Student: This is a nanobody against a bacterial DUF4326 domain-containing protein.

Target sequence: MTTSVKNLKFADYEIYIGRPSIFGNPYRSGSRDENCDHYEEYFQSRIQNDSGFKRQVLTLKDKRLGCFCKPERCHGDTIVAYPEGEKSFE

Starting nanobody: EVQLVESGGGLVRAGGSLRLSCAASLRGFPNRPYVIGWFRQDPGKEREFVAAIDSIKGFTSYPDSVKGRFTISKDNARNAVYLQMNNLKPEDTAVYYCAVEILLDDLGDTEEYWGQGTQVTVSS

Co-folded model of the target and the binder:
């Protein structure tokens, strides 16, 4: 069981993670790498400061996450890395 | 060819309800996957995500600030997206924008379009 990012055009997915959803990357004015770097900082801040956001993100564990981005780098990579391999609890 | 027109805003007392509508014409993008939703913005602040629904599975998403109070829905026959806002609070006061992210091509490129906004004011 792993959390994965799928291009929703080509694969089934369970949860959409792009804009304008709560999981989406609000940064779009820079390069793909710059926007994803900004998302990493944004994501960590929200995880630490927004218990509701954290709770929603934890429900993504072991799910297929849909966006239009893959195989290119995307904010979904940040989400997948957040507590991947940690215990699946509450 | 994309037109998003919001309506239904207004003044309401705290605890009240409003229903926003977004008439969404995506004529330049027939049969393209998209996600459509609502954002709001207070003066001097960044835009805040409020709700979204996708065109593929109808999955909905909300931040905790509105979860349980707001409901997004889509009516494909009417090309409309609705936001039902219940138990409104003064902090929900903002301009509410309908926005859509449309998949442009098979490479994953997307484009985001915005409506002009509708004012929601919640008095205490």
């Amino acid at each position: 069981m792993t959390t994965s990012v799928k291009n929703l055009k080509f694969a089934d997915y369970e949860i959409y993670i792009g804009r304008p959803s709560i999981f989406g990357n609000p940064y779009r004015s820079g390069s793909r790498d710059e926007n994803c770097d900004h998302y990493e900082e944004y994501f960590q801040s929200r995880i630490q400061n927004d218990s509701g956001f954290k709770r929603q993100v934890l429900t993504l564990k072991d799910k297929r996450l849909g966006c239009f981005c893959k195989p290119e780098r995307c904010h979904g990579d940040t989400i997948v890395a957040y507590p991947e391999g940690e215990k699946s609890f509450e | 060819e994309v037109q998003l027109v919001e309506s239904g805003g207004g003044l309401v007392r705290a605890g009240g309800s409003l229903r926003l509508s977004c008439a969404a014409s995506l004529r330049g993008f027939p049969n393209r996957p998209y996600v459509i939703g609502w954002f709001r913005q207070d003066p001097g602040k960044e835009r805040e995500f409020v709700a979204a629904i996708d065109s593929i599975k109808g999955f909905t998403s909300y931040p905790d600030s509105v979860k349980g109070r707001f409901t997004i829905s889509k009516d494909n026959a009417r090309n409309a997206v609705y936001l039902q806002m219940n138990n409104l609070k003064p902090e929900d006061t903002a301009v509410y924008y309908c926005a859509v992210e449309i998949l442009l091509d098979d490479l994953g490129d997307t484009e985001e379009y915005w409506g002009q906004g509708t004012q929601v004011t919640v008095s205490s």

How does it sit?

Tutor: Numbering runs sequentially along each chain, and all structures and binding effects here are computed, not measured. The nanobody mostly meets target loops. Its CDR1 rests on target Y16, P20 and F68, and CDR2 on L8, Y13 and I15. Acidic CDR3 residues pair with target K9, R19 and R28, while framework F39 and F49 cover target P20. Each mutant edits the running best and is compared with it.

Student: What does K57Y+D106E do?

Tutor: It gives a predicted loss. K57 in CDR2 lies against target Y13, and D106 in CDR3 forms a salt bridge with target K9. The mutant has no reliable pose, so neither edit can be singled out.

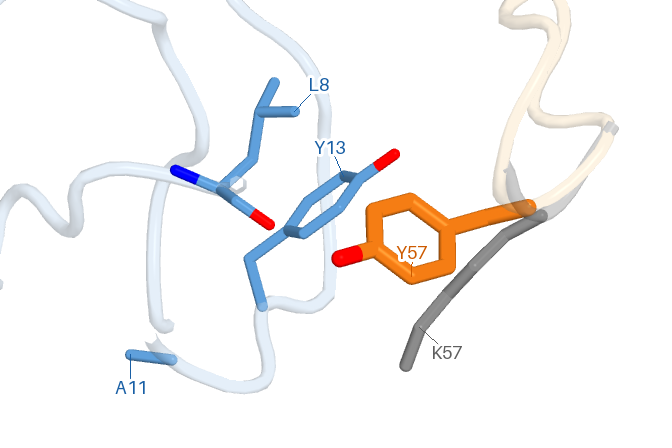
K57Y overlaid on the earlier pose near target L8, A11 and Y13, with the old side chain gray, the new one orange and target residues blue. The close-ups each come from a single predicted structure, whose polar contacts are dashed; the discussion ignores those that don't recur across predictions.

Student: And F59R?

Tutor: Predicted binding is essentially unchanged, so the start stays. F59 in CDR2 packs against target I15; where the arginine would sit is uncertain.

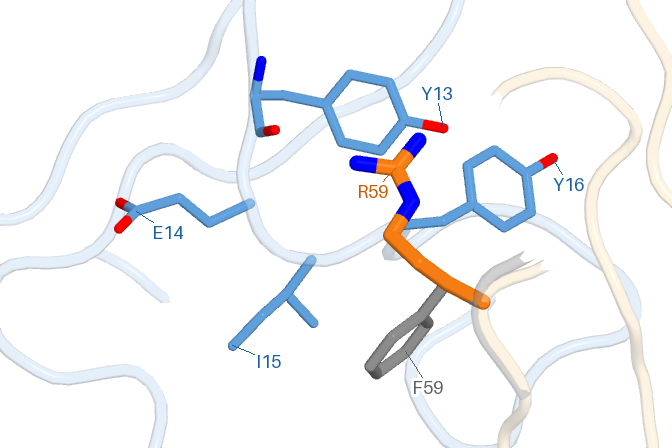
F59R overlaid on the earlier pose near target Y13, E14 and I15.

Student: What about P33Y?

Tutor: Predicted affinity falls. P33 in CDR1 touches target F68. Tyrosine is larger and frees the backbone, but without a trustworthy pose the cause is unclear.

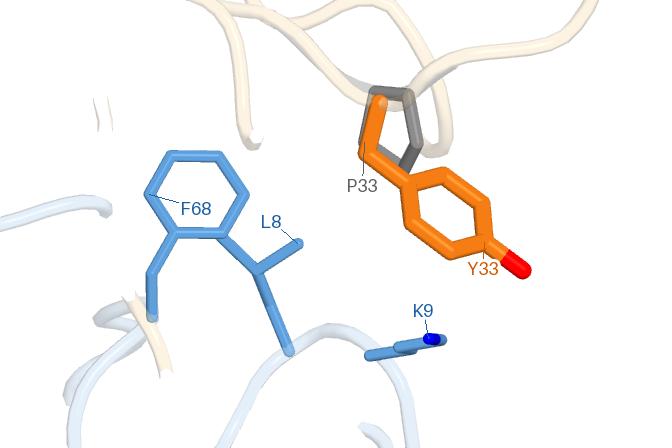
P33Y near target L8, K9 and F68.

Student: D54K+G108D?

Tutor: It is predicted to bind worse. D54 in CDR2 hydrogen-bonds to target Y13, and G108 in CDR3 grazes target F68. The mutant's placement is uncertain, though lysine cannot accept a hydrogen bond as aspartate does.

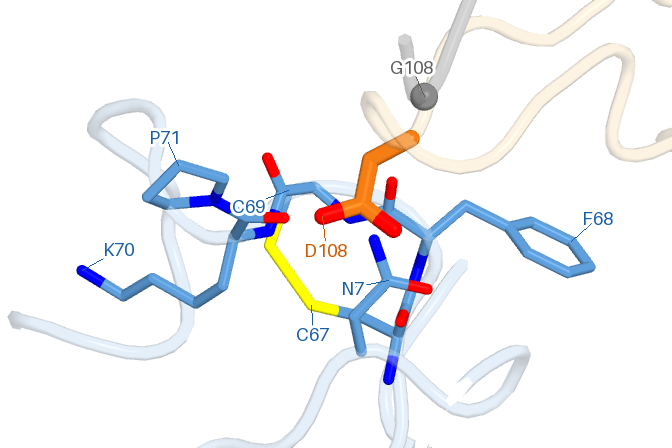
G108D overlaid on the earlier pose near target F68, C69 and K70.

Student: How does D54S+F59T fare?

Tutor: Predicted binding is reduced, with no dependable pose. Both side chains shrink, which may cost their contacts with target Y13 and I15.

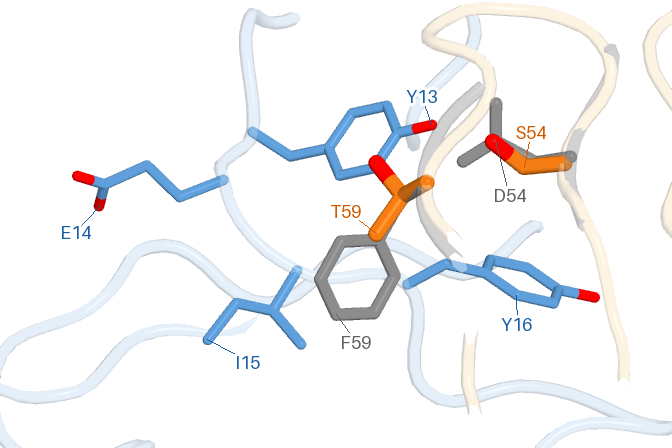
D54S+F59T overlaid on the earlier pose near target Y13, I15 and Y16.

Student: V35L+G108N?

Tutor: This is inferior by the score. V35 in CDR1 nestles against target Y16 and P20. Leucine might crowd them, or the CDR3 loop might need glycine's flexibility; the pose is too uncertain to tell.

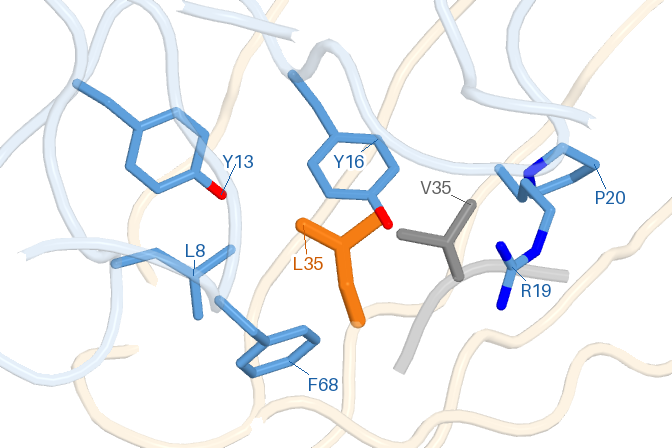
V35L near target Y16, P20 and F68.

Student: And D54T alone?

Tutor: A predicted loss, again without a settled pose. Threonine can hydrogen-bond, but may lack the reach or charge that suits the hydroxyl of target Y13.

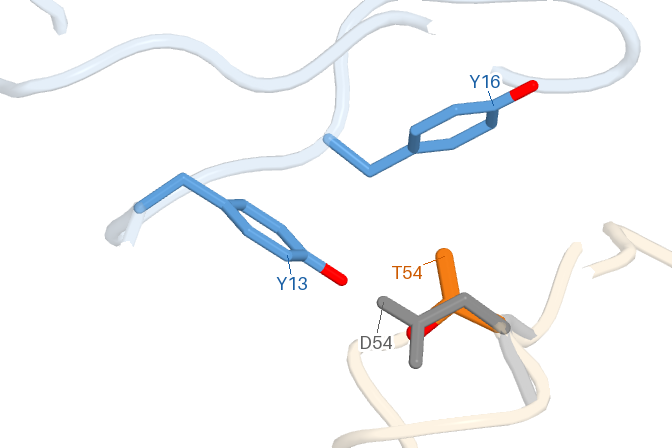
D54T overlaid on the earlier pose near target Y13 and Y16.

Student: V35I+T110S?

Tutor: Predicted affinity falls. Isoleucine adds bulk where V35 meets target Y16 and P20, and serine trims a CDR3 residue that only brushes target R19 and F68. No reliable pose emerges to explain the result.

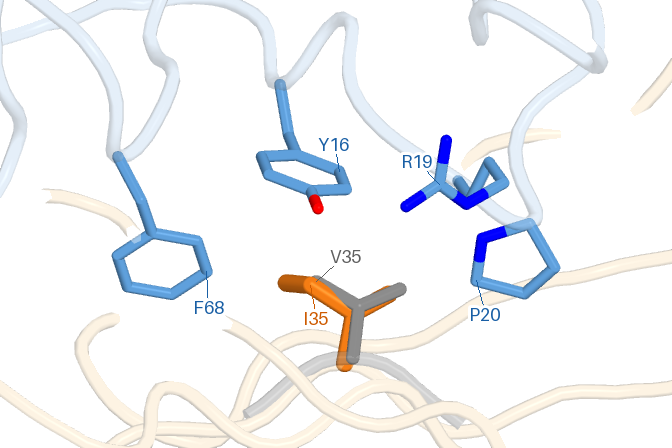
V35I near target Y16, R19, P20 and F68.

Student: What happens with G37Q+S61Q?

Tutor: A large predicted gain makes it the running best. G37 in CDR1 hardly reaches target P20, and S61 in CDR2 only skims target Y16 and S21. Now Q37 packs on Y16, while Q61 lies against target I15 and hydrogen-bonds to the Y16 backbone. The longer side chains plausibly fill gaps, though they share the credit.

The pose also shifts. Binder A99 meets target P20, and binder D109 pairs with target R32, while binder V35 leaves P20 and F49 leaves target S21 and I22.

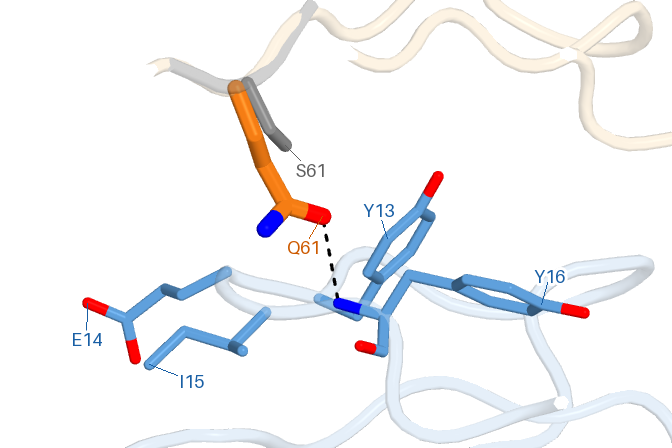
S61Q near target I15 and Y16, with the old binder laid onto the new pose.

Student: Building on that, I56Y+L103I?

Tutor: Predicted binding is sharply reduced. I56 in CDR2 contacts target L8 and K9, and L103 in CDR3 contacts target K9 and F68. This largely greasy patch may be sensitive to size and branching, but the mutant cannot be placed with confidence.

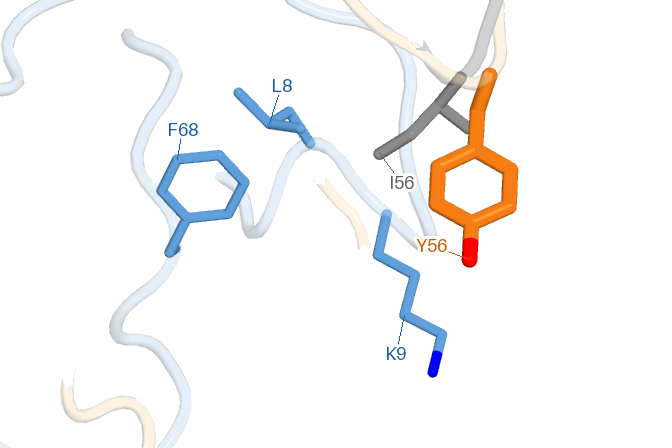
I56Y near target L8, K9 and F68.

Student: What does F59R do on this background?

Tutor: Predicted affinity rises, and the edit is kept. In the shifted pose, F59 rests on target D12 and Y13. Arginine keeps the Y13 packing, forms a salt bridge with D12, and hydrogen-bonds to the backbone of target L8 and A11. The edit made no difference earlier, so the shift probably brings these partners within reach.

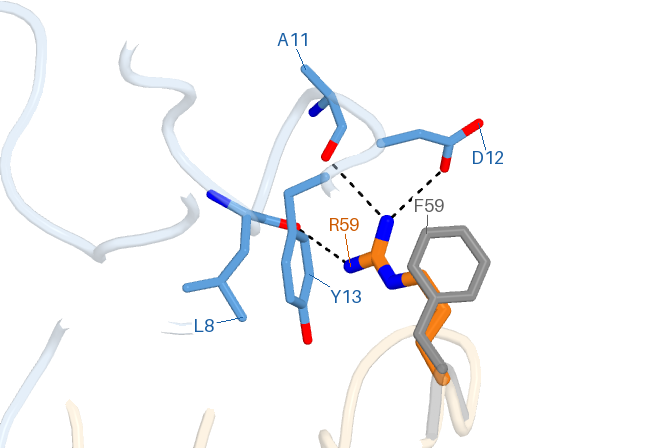
F59R near target L8, A11, D12 and Y13.

Student: R59K+A99L?

Tutor: That is a large predicted loss. Lysine lies against target Y13 and E14, without the salt bridge or backbone bonds, which suggests that arginine's broad guanidinium group offers more than charge. Leucine at CDR3 position 99 touches target P20 as alanine does, but could share the blame.

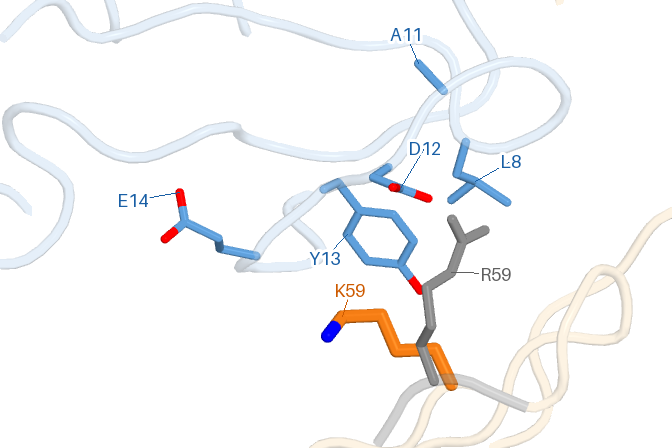
R59K near target L8, A11, D12, Y13 and E14.

Student: Q61F?

Tutor: It is predicted to bind far worse. Phenylalanine settles on target Y13 and E14, giving up glutamine's I15 packing and Y16 backbone bond. A ring apparently cannot stand in for an amide where the target exposes polar backbone.

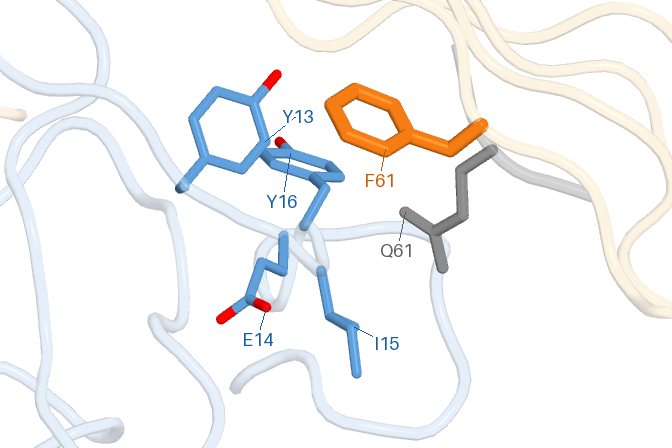
Q61F near target Y13, E14, I15 and Y16.

Student: And D54I?

Tutor: Predicted affinity falls steeply, and the pose becomes uncertain. D54 now touches target L8 as well as bonding to Y13. Isoleucine cannot make that bond, and as with threonine, losing the carboxylate seems costly.

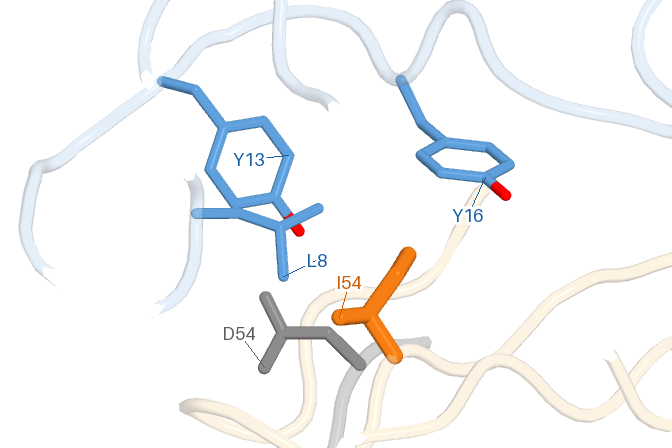
D54I near target L8, Y13 and Y16.

Student: What about P33Y+E101N?

Tutor: It is far superior by the score and becomes the running best. Y33 covers target K9 and F68, as proline does, but with a broader ring. In CDR3, N101 trades glutamate's salt bridge with target R19 for hydrogen bonds to target Y16 and the R19 backbone, still packing on R19. An amide both donates and accepts, which may suit this spot.

Binder I56 also reaches F68, while Q37 loses a bond to the R19 backbone and A99 leaves target P20. P33Y alone was a predicted loss on the starting design, so context seems to matter, and neither edit can take sole credit.

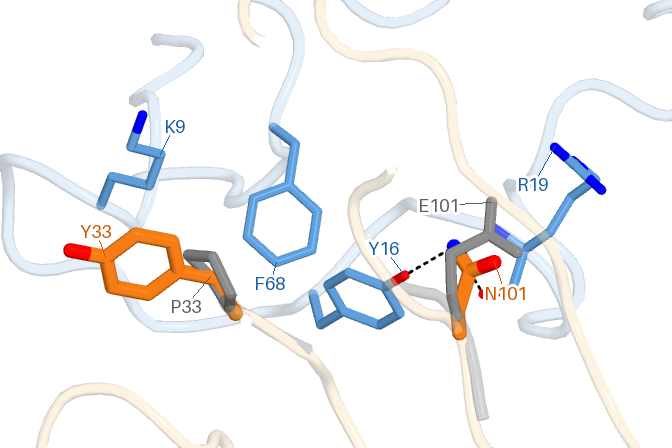
P33Y+E101N near target K9, Y16, R19 and F68.

Student: N101F+L103I?

Tutor: Predicted binding is greatly reduced, with no credible pose. Phenylalanine cannot make asparagine's bonds to target Y16 and R19. But L103I, beside target K9 and F68, also features in an earlier large loss, so either edit may be responsible.

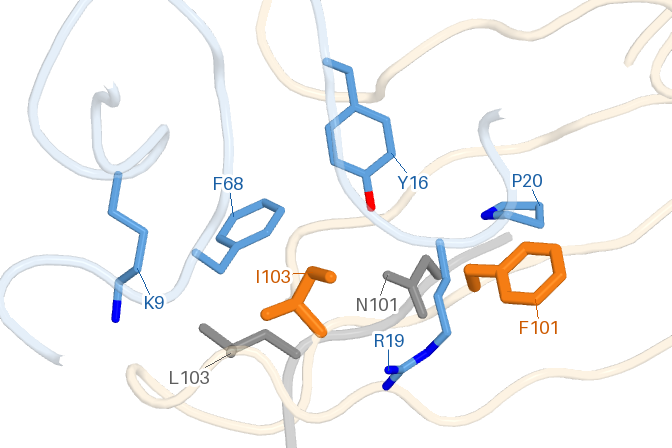
N101F+L103I near target K9, Y16, R19 and F68.

Student: And restoring serine with Q61S?

Tutor: It gives a predicted loss. Serine scarcely reaches target E14 and Y16, and the I15 packing and Y16 backbone bond disappear. This isolates glutamine's contribution: together with Q61F, it suggests the position needs both length and a polar tip.

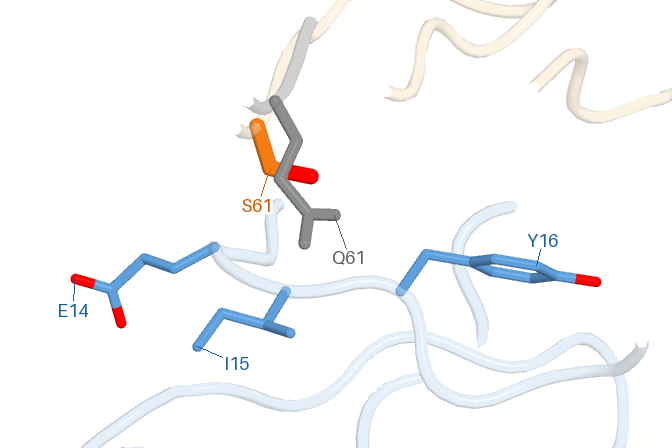
Q61S near target E14, I15 and Y16.

Student: R59F+G108W?

Tutor: The mutant is predicted to bind much worse. Where glycine only grazes target F68, tryptophan spreads over target C69, K70, P71 and E72. Yet F59, on target Y13 and E14, forfeits arginine's polar network, and binder L107 loses its backbone bond to target R32. The added surface may not repay those losses, or tryptophan may itself disturb CDR3.

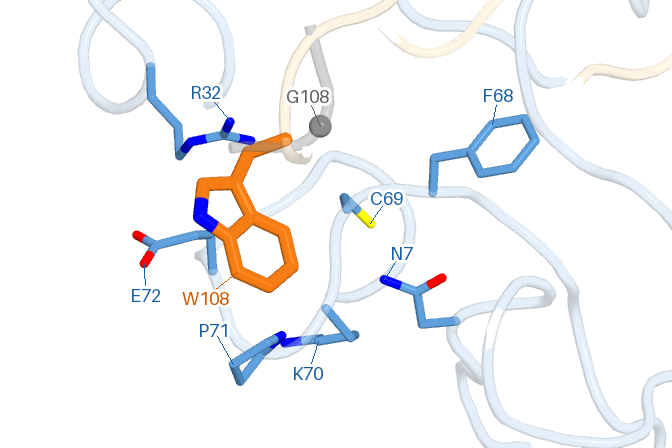
G108W near target C69, K70, P71 and E72.

Student: Which design is best overall?

Tutor: The one carrying P33Y+G37Q+F59R+S61Q+E101N. It is predicted to bind far better than the start, with a confidently modelled interface.

Final nanobody: EVQLVESGGGLVRAGGSLRLSCAASLRGFPNRYYVIQWFRQDPGKEREFVAAIDSIKGRTQYPDSVKGRFTISKDNARNAVYLQMNNLKPEDTAVYYCAVNILLDDLGDTEEYWGQGTQVTVSS

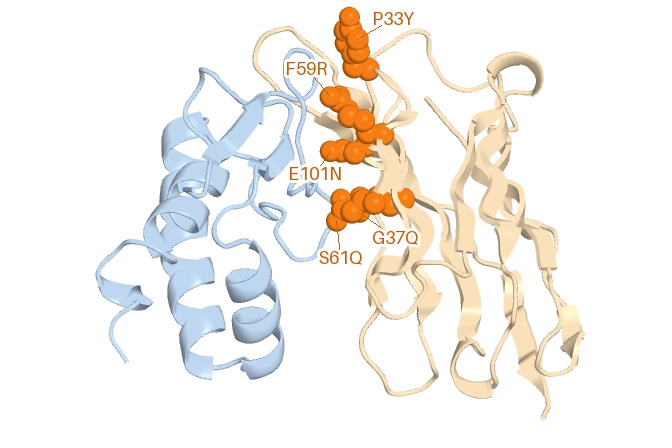
The final complex, with the target pale blue, the binder pale orange and side chains that differ from the start as orange spheres.

Student: So what does this target want from a binder?

Tutor: The predictions favor polar side chains that reach its exposed backbone. In the binder, that means arginine at 59 for target L8, A11 and D12, and glutamine at 61 for target Y16, with aspartate at 54 for the Y13 side chain. Asparagine at 101 and glutamine at 37 also fit around Y16, though each is supported only as part of a pair.

Nonpolar packing surrounds these bonds: binder Y33, V35, I56 and L103 gather on target F68, and F39 and W114 cover target P20. Binder K57 and E112 add salt bridges to target D12 and R19.

The predictions disfavor replacing D54, or putting a ring or a short side chain at 61. Mutants that replace R59 or N101, enlarge V35, I56 or G108, or rebranch L103 also fare worse, although their paired edits leave the blame uncertain.